Mutating an antibody Fv against the tellurite resistance protein TerB

Target, TerB from Cytophagales (possibly a single domain): MLDFQKKKQLGILVKIAMVDDEFADEERATIAKISSRYGATPQELEEIINSPTINESLAPMTMVEKMNFMMDCMLVILADNMVTSSEEYFARQIAGKLGFRQEVIAFLIENKEVERDQMRELMIPYLIPGH

Starting Fv: VH: EVQLQESGPSLVKPSQTLSLTCSVTGDSKKSVLRSWIRKFPGNKLEYMGYISYNGITLYHPSLKSRISITRDTSKNQHYLQLSSVTTEDTATYYCANQATPYWGEGTLVTVSA VL: DIVLTQSPATLSVTPGDSVSLSCRASQSSDLMLHWYQQKSHESPRLLIKYESELESGIPSRFSGSGSGTDFTLSINSVETEDFGMYFCQQLSDSVLTFGGGTKLEIK

In silico complex, binder last:
């Protein structure tokens, strides 16, 4: 079952995938994998896809939660190995709201092959102190 | 298999700059945080700082005025410079890749007149 | 300005005992916590990352737990190879620091 915070996060991921008004097969497959990890039912995911606009702010997140969510955003953006200017811009806005320096987006794109466990450590330099 | 090795002087005079080199052999991932840590007499560890592949540094606040960590990616090396040393800087110095099992063997540096 | 306080400073045990080592942060904050072991004349060795994730190759008798300000490294049935120093390390948005260490020694 999908908790309220994970539902908000999935909604943002769907919004990223649809930022250019298209929802590619690669992005759908990526979001399906992420939703399964979040514990969503297929029905919960379909509800989010069919109503992708979520106007609510994310609840406060821990540093690890911020890192995991930022990495999930990047999985969606990089699903077809092509990054649009709109996706990159939107990702930078999310990074800023989460307390990352916006340069983290370029770093994540350049280092997309790094394993998730190690990427958490590599994101530390991009955290804004005191956020 | 990744191996790290510290090199540099084992004896430094007060007020001088301590300079150490960490050399990495074996295929090391370029994206890791290249770190310096020291162990004081009495078994106390201090994380001195790191440098990322893209040159972003973080330093322990007590060292920020005296420390510089730099790198040469073509040689797979990173460097520690600690200026204005005193006897309180006597320690075993380690280089490491942060949050990996890969640490150097450590080198004892004594600061003495 | 997060200070990590480890207790006890020294813990004397017999092989086969189960023990818990404490690490307490001076304030609850957005931090990550790792545990390291350092045996005499060796470099530190990563045991636990992110409070509870066992590093590859570390025996399952080691485990980590805790959140907020209170963190614990547990060793179920201490073996003779486990004696040495144990350090916690915190990572926050401003600095990486180590605790003062706990010495695990044979009784």

The site comprises target helix residues between Met63 and Met67 and between Phe107 and Tyr126, plus neighbouring loops, including Leu127 to His131. Numbering is sequential along each chain. Antibody residues are marked heavy or light; the others are the target's. All structures and binding effects here come from computer models, not from measurements.

Round 1. Heavy Lys29 grazes Glu115 and Gln118, heavy Leu33 rests on Leu122 and Pro125, and light Tyr50 contacts Val64 and Arg120 and hydrogen-bonds to Glu121. How does heavy Lys29Arg/heavy Leu33Glu/light Tyr50Trp fare? Prediction: It falls far behind the start, with no reliable placement on the target. A charge against nonpolar residues and the loss of tyrosine's hydroxyl are both plausible causes.

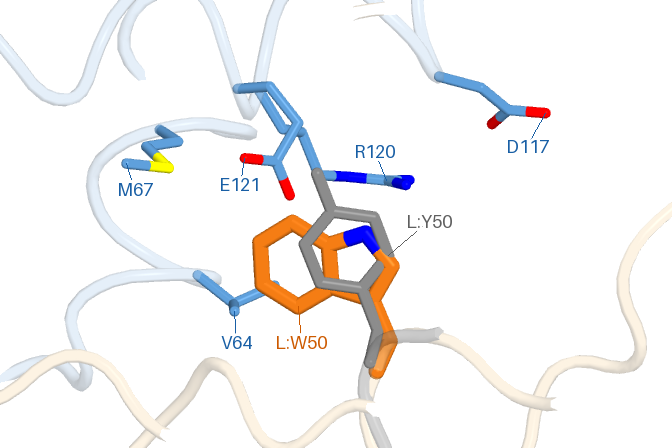
Light Tyr50Trp, laid onto the starting pose near Val64, Arg120 and Glu121, with the old side chain gray, the new orange and target residues blue. Throughout, dashed lines are the polar contacts of just the one model drawn; the discussion ignores those that don't recur across predictions.

Round 2. Light Asp30 touches Thr62 and Met63, hydrogen-bonds to the Met63 backbone and forms a salt bridge with Lys66. What does light Asp30Phe do? Prediction: The modelled interaction gets weaker, and the binding position becomes uncertain. A bulky ring with no hydrogen-bonding group probably suits this spot poorly.

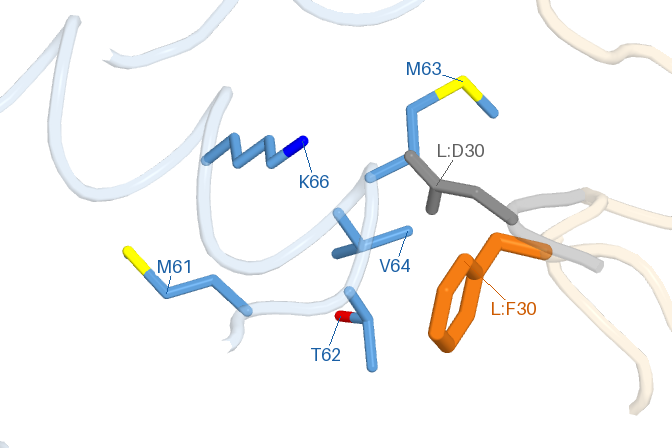
Light Asp30Phe beside Thr62, Met63 and Lys66.

Round 3. Heavy Ser31 lightly brushes Asn111, Val114 and Leu122. What follows from heavy Ser31Gly? Prediction: The mutation is tolerated, without improving on the start, and is not kept. Glycine skims Gln118 and Leu122. Heavy Asn54 gains Phe107, while heavy Tyr50 loses Ile124 and light Tyr50 its bond to the Glu121 backbone. The serine side chain seems to contribute little here.

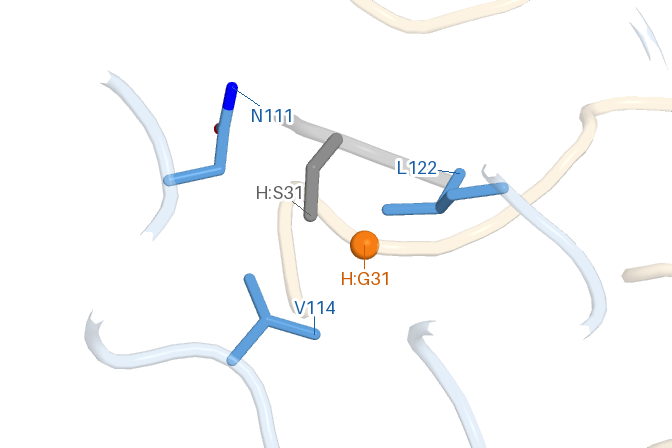
Heavy Ser31Gly with Asn111, Val114 and Leu122.

Round 4. Heavy Leu33 lies against Leu122 and Pro125. How does heavy Leu33Phe compare? Prediction: It scores far below the start, and no dependable complex emerges. Both side chains are hydrophobic, so shape is the likely issue: a rigid ring may not fit where branched leucine does.

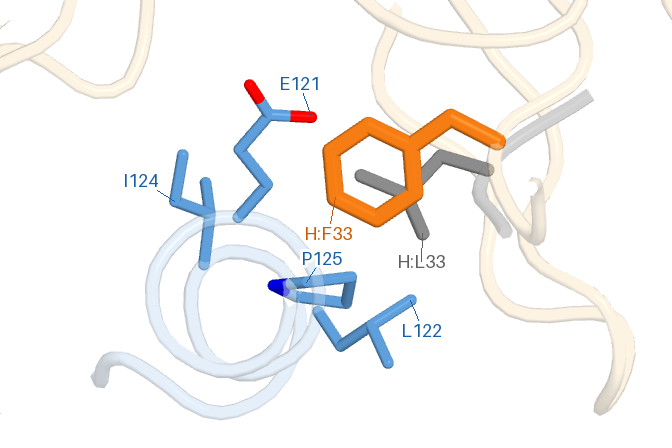
Heavy Leu33Phe near Leu122 and Pro125.

Round 5. Heavy Leu33 covers Leu122 and Pro125, while light Asp30 bonds to Met63 and Lys66. What is the effect of heavy Leu33Ala/light Asp30Gln? Prediction: The pair is expected to hurt badly, leaving the docking unresolved. Alanine may give up needed hydrophobic contact, or glutamine may be too long; their effects cannot be separated.

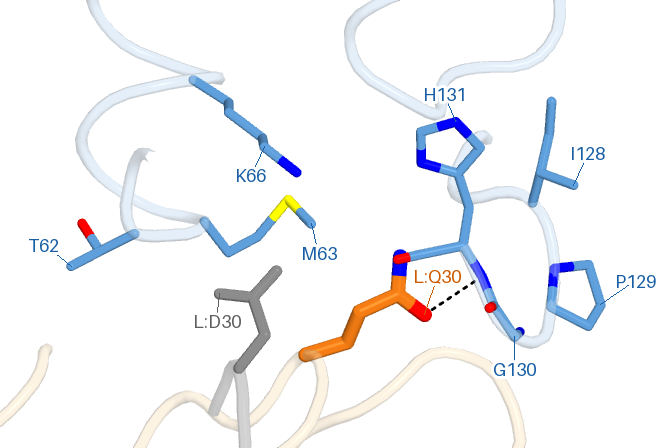
Light Asp30Gln with Thr62, Met63 and Lys66.

Round 6. Heavy Tyr50 sits against Ile124 and Pro125. What happens with heavy Tyr50Trp? Prediction: This mutation alone is severely damaging, and the model finds no convincing arrangement. Aromatic rings often stack well on proline, but tryptophan's double ring is probably too broad for this space.

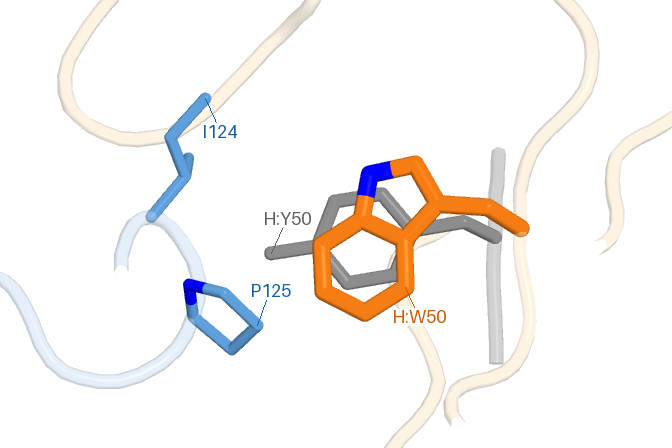
Heavy Tyr50Trp next to Ile124 and Pro125.

Round 7. Heavy Lys29 just reaches Glu115 and Gln118, light His34 hydrogen-bonds to Glu121, and light Asp93 touches Pro129 and bonds to the Gly130 backbone. Where does heavy Lys29Thr/light His34Ile/light Asp93Trp land? Prediction: It comes out far behind, with its position on the target in doubt. Isoleucine cannot hydrogen-bond to Glu121 through its side chain, and tryptophan may crowd the loop, but neither is tested alone.

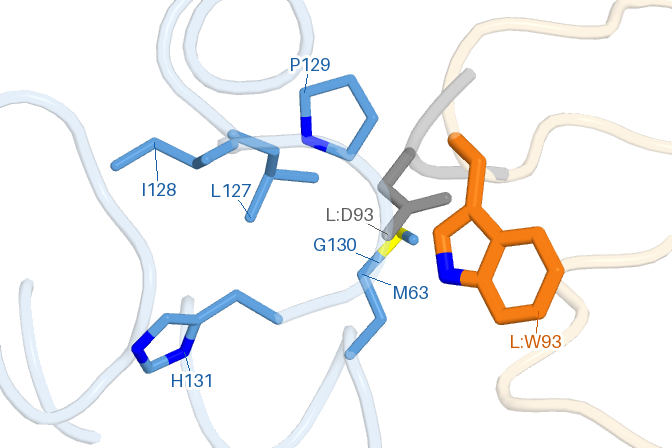
Light Asp93Trp by Pro129 and Gly130.

Round 8. Heavy Gln98 grazes Glu121, light Asp30 bonds to Met63 and Lys66, and light Glu53 pairs with Arg120 while lying near the like-charged Asp117. What comes of heavy Gln98Arg/light Asp30Gln/light Glu53Arg? Prediction: The modelled interaction gets much weaker, with no trustworthy geometry. Arginine at light 53 could attract Asp117 but repel Arg120. The other two mutations may share responsibility.

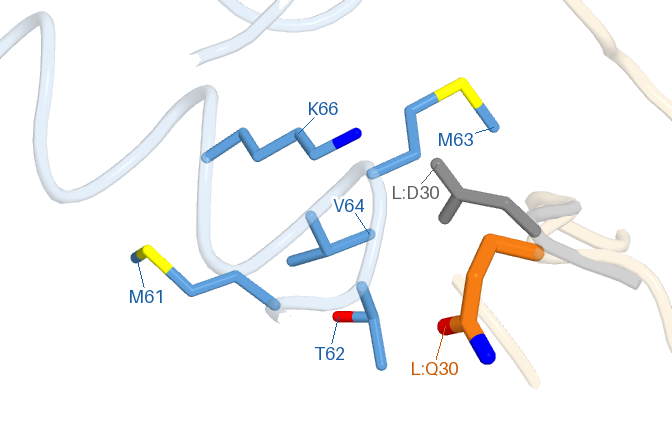
Light Asp30Gln, laid onto the starting pose near Met63 and Lys66.

Round 9. Light Met32 nestles among Met63, Val64, Met67 and Ile124, and light Asp93 meets Pro129 and Gly130. How does light Met32Val/light Asp93Phe perform? Prediction: It scores below the start and lacks a well-defined placement. Valine may be too small for the hydrophobic patch, or phenylalanine ill suited to a loop offering backbone hydrogen bonds.

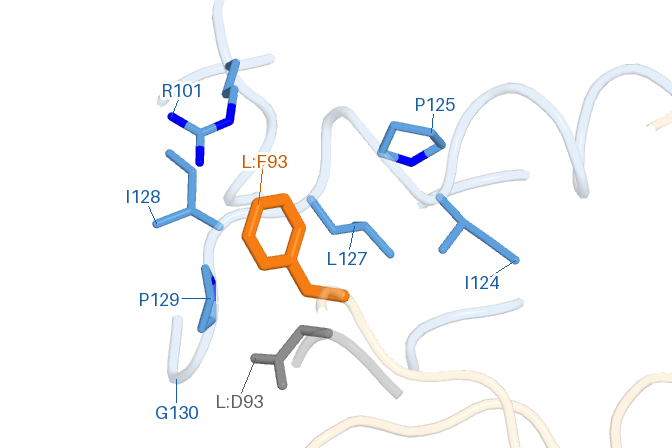
Light Asp93Phe near Pro129 and Gly130.

Round 10. Light Asp30 touches Thr62, bonds to the Met63 backbone and pairs with Lys66. What does light Asp30Asn change? Prediction: It comes out ahead and becomes the best design so far. Asparagine keeps only a contact with Met63, and light Glu53 no longer sits close to Asp117. The salt bridge appears dispensable. Alongside the phenylalanine and glutamine variants, this suggests a preference for a short polar side chain, though the contacts do not clearly explain the gain.

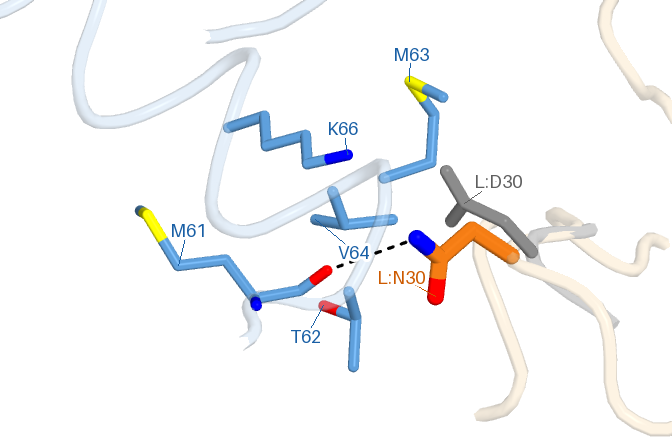
Light Asp30Asn beside Met63 and Lys66.

Round 11. Heavy Val32 skims Gln118 and Leu122, heavy Pro101 has no steady target contact, and light Asp93 meets Pro129 and Gly130. With light Asn30 in place, what does heavy Val32Phe/heavy Pro101Ala/light Asp93Asn do? Prediction: The set is advantageous, and all three mutations carry forward. Light Asn93 contacts Leu127 through Gly130 and hydrogen-bonds to the Ile128 backbone. Heavy Phe32 only brushes Gln118, Glu121 and Leu122, and heavy Ala101 has no steady contact. Glu121 gains contact with heavy Leu33 and a bond to the heavy Ala99 backbone, but loses a bond to light Tyr50; light Leu91 leaves Ile124. Asparagine's ability to donate hydrogen bonds may suit the loop, but no single mutation can be credited.

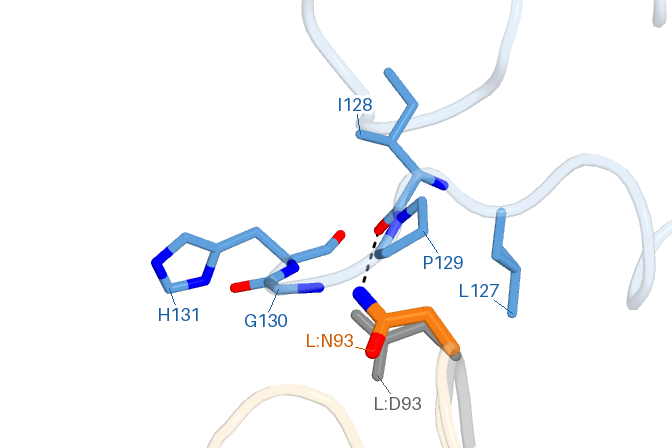
Light Asp93Asn along Leu127, Ile128, Pro129 and Gly130.

Round 12. In the best design so far, heavy Thr100 makes no lasting target contact and light Met32 touches Met63 and Met67. What results from heavy Thr100Gly/light Met32Ile? Prediction: The modelled interaction gets stronger, and both mutations are kept. Light Ile32 adds Val64, while heavy Gly100 stays out of steady contact. Heavy Ser31 now meets Gln118, heavy Asn54 meets Phe107, and light Leu91 regains Ile124. Isoleucine, one carbon larger than valine, may fill the patch well, or glycine may let its loop settle differently.

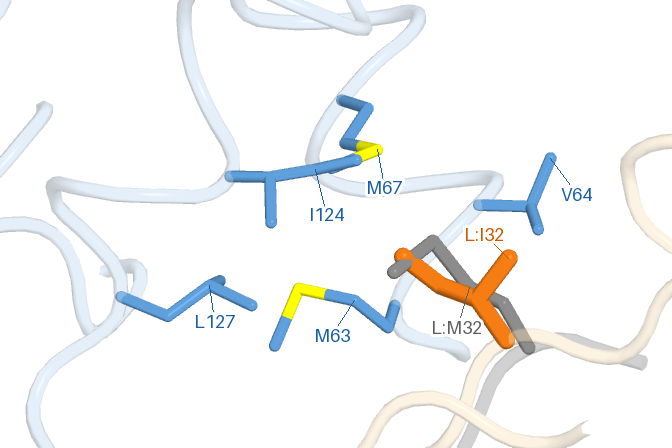
Light Met32Ile against Met63, Val64 and Met67.

Round 13. Heavy Ala99 hydrogen-bonds through its backbone to Glu121. What about heavy Ala99Val? Prediction: It is tolerated but finishes level with the best design so far, so alanine stays. Valine rests against Glu121 without that bond, perhaps an even trade.

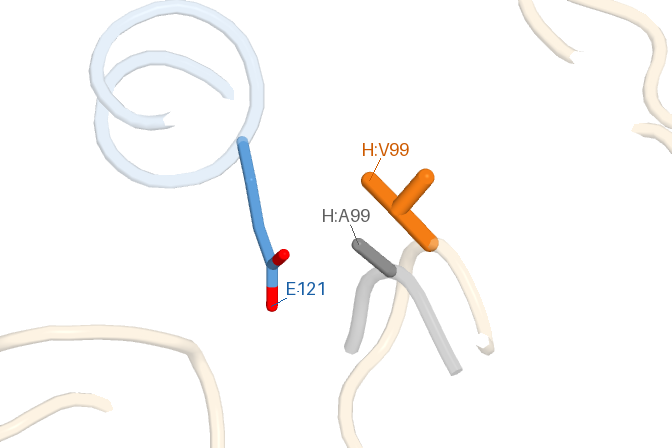
Heavy Ala99Val next to Glu121.

Round 14. Light Ser94 makes only glancing contact with Pro129. What is expected of light Ser94Glu? Prediction: It neither helps nor hurts appreciably and is set aside. Glutamate leans on Pro129, heavy Phe32 settles against Leu122, and heavy Ser31 loses Gln118. The new charge finds no partner, which may be why little changes.

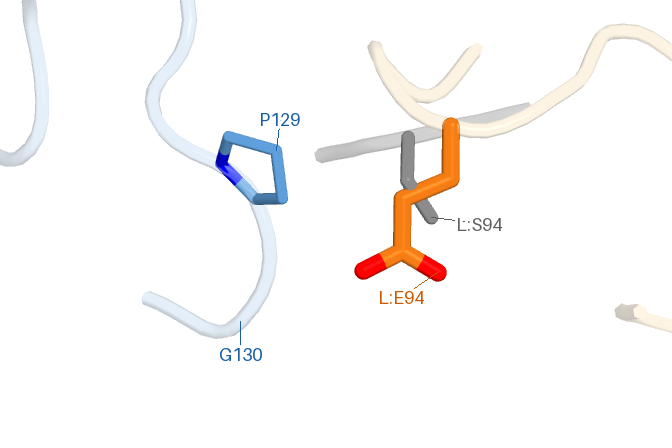
Light Ser94Glu by Pro129 and Gly130.

Round 15. Light Leu91 presses against Ile124. How does light Leu91Met fare? Prediction: It scores about even with the best design so far, and leucine remains. Methionine only grazes Ile124, and heavy Ser31 loses Gln118, suggesting that neither contact is decisive.

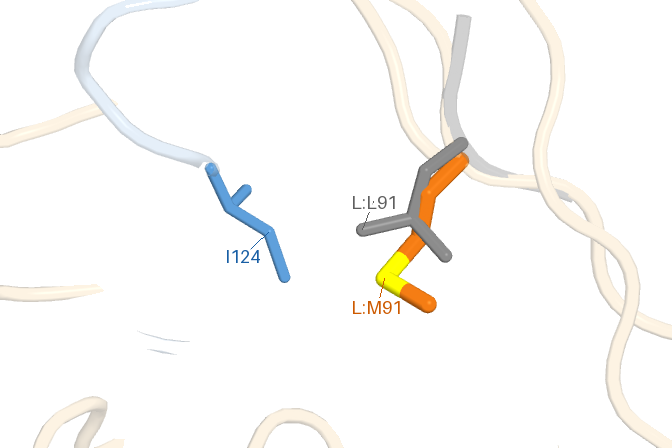
Light Leu91Met beside Ile124.

The overall best is the round 12 design, carrying heavy Val32Phe/Thr100Gly/Pro101Ala and light Asp30Asn/Met32Ile/Asp93Asn. It is predicted to be far ahead of the start, with moderate confidence in its interface.

Final Fv: VH: EVQLQESGPSLVKPSQTLSLTCSVTGDSKKSFLRSWIRKFPGNKLEYMGYISYNGITLYHPSLKSRISITRDTSKNQHYLQLSSVTTEDTATYYCANQAGAYWGEGTLVTVSA VL: DIVLTQSPATLSVTPGDSVSLSCRASQSSNLILHWYQQKSHESPRLLIKYESELESGIPSRFSGSGSGTDFTLSINSVETEDFGMYFCQQLSNSVLTFGGGTKLEIK

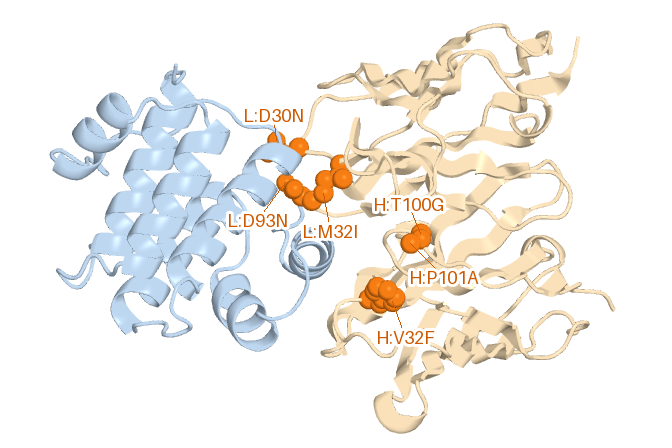
The final complex, with the target pale blue, the binder pale orange and the side chains that differ from the start as orange spheres.

The predictions favor closely fitted hydrophobic contact on two target patches. Ile124 and Pro125 take heavy Leu33 and heavy Tyr50, with heavy Ile56 covering Pro125 and Tyr126. Met63, Val64 and Met67 take a medium-sized aliphatic side chain, light Ile32, with light Tyr50 alongside on Val64 and Arg120.

Around these patches, they favor short, neutral amides: light Asn30 at Met63 and, with less direct evidence, light Asn93 at Pro129. In the final model, Glu121 hydrogen-bonds to the backbone of heavy Leu33, Gln98 and Ala99, while light Lys49 and Glu53 pair with Asp117 and Arg120, respectively. Heavy 31 and 99 and light 91 and 94 each tolerate the one substitution tried.

The clearest things to avoid are phenylalanine at heavy 33 or light 30 and tryptophan at heavy 50, each predicted to hurt on its own. Charging or shrinking heavy 33, replacing light His34 or Tyr50, reversing the charge at light 53, and placing glutamine at light 30 or an aromatic ring at light 93 also look unfavorable, though only combinations test them.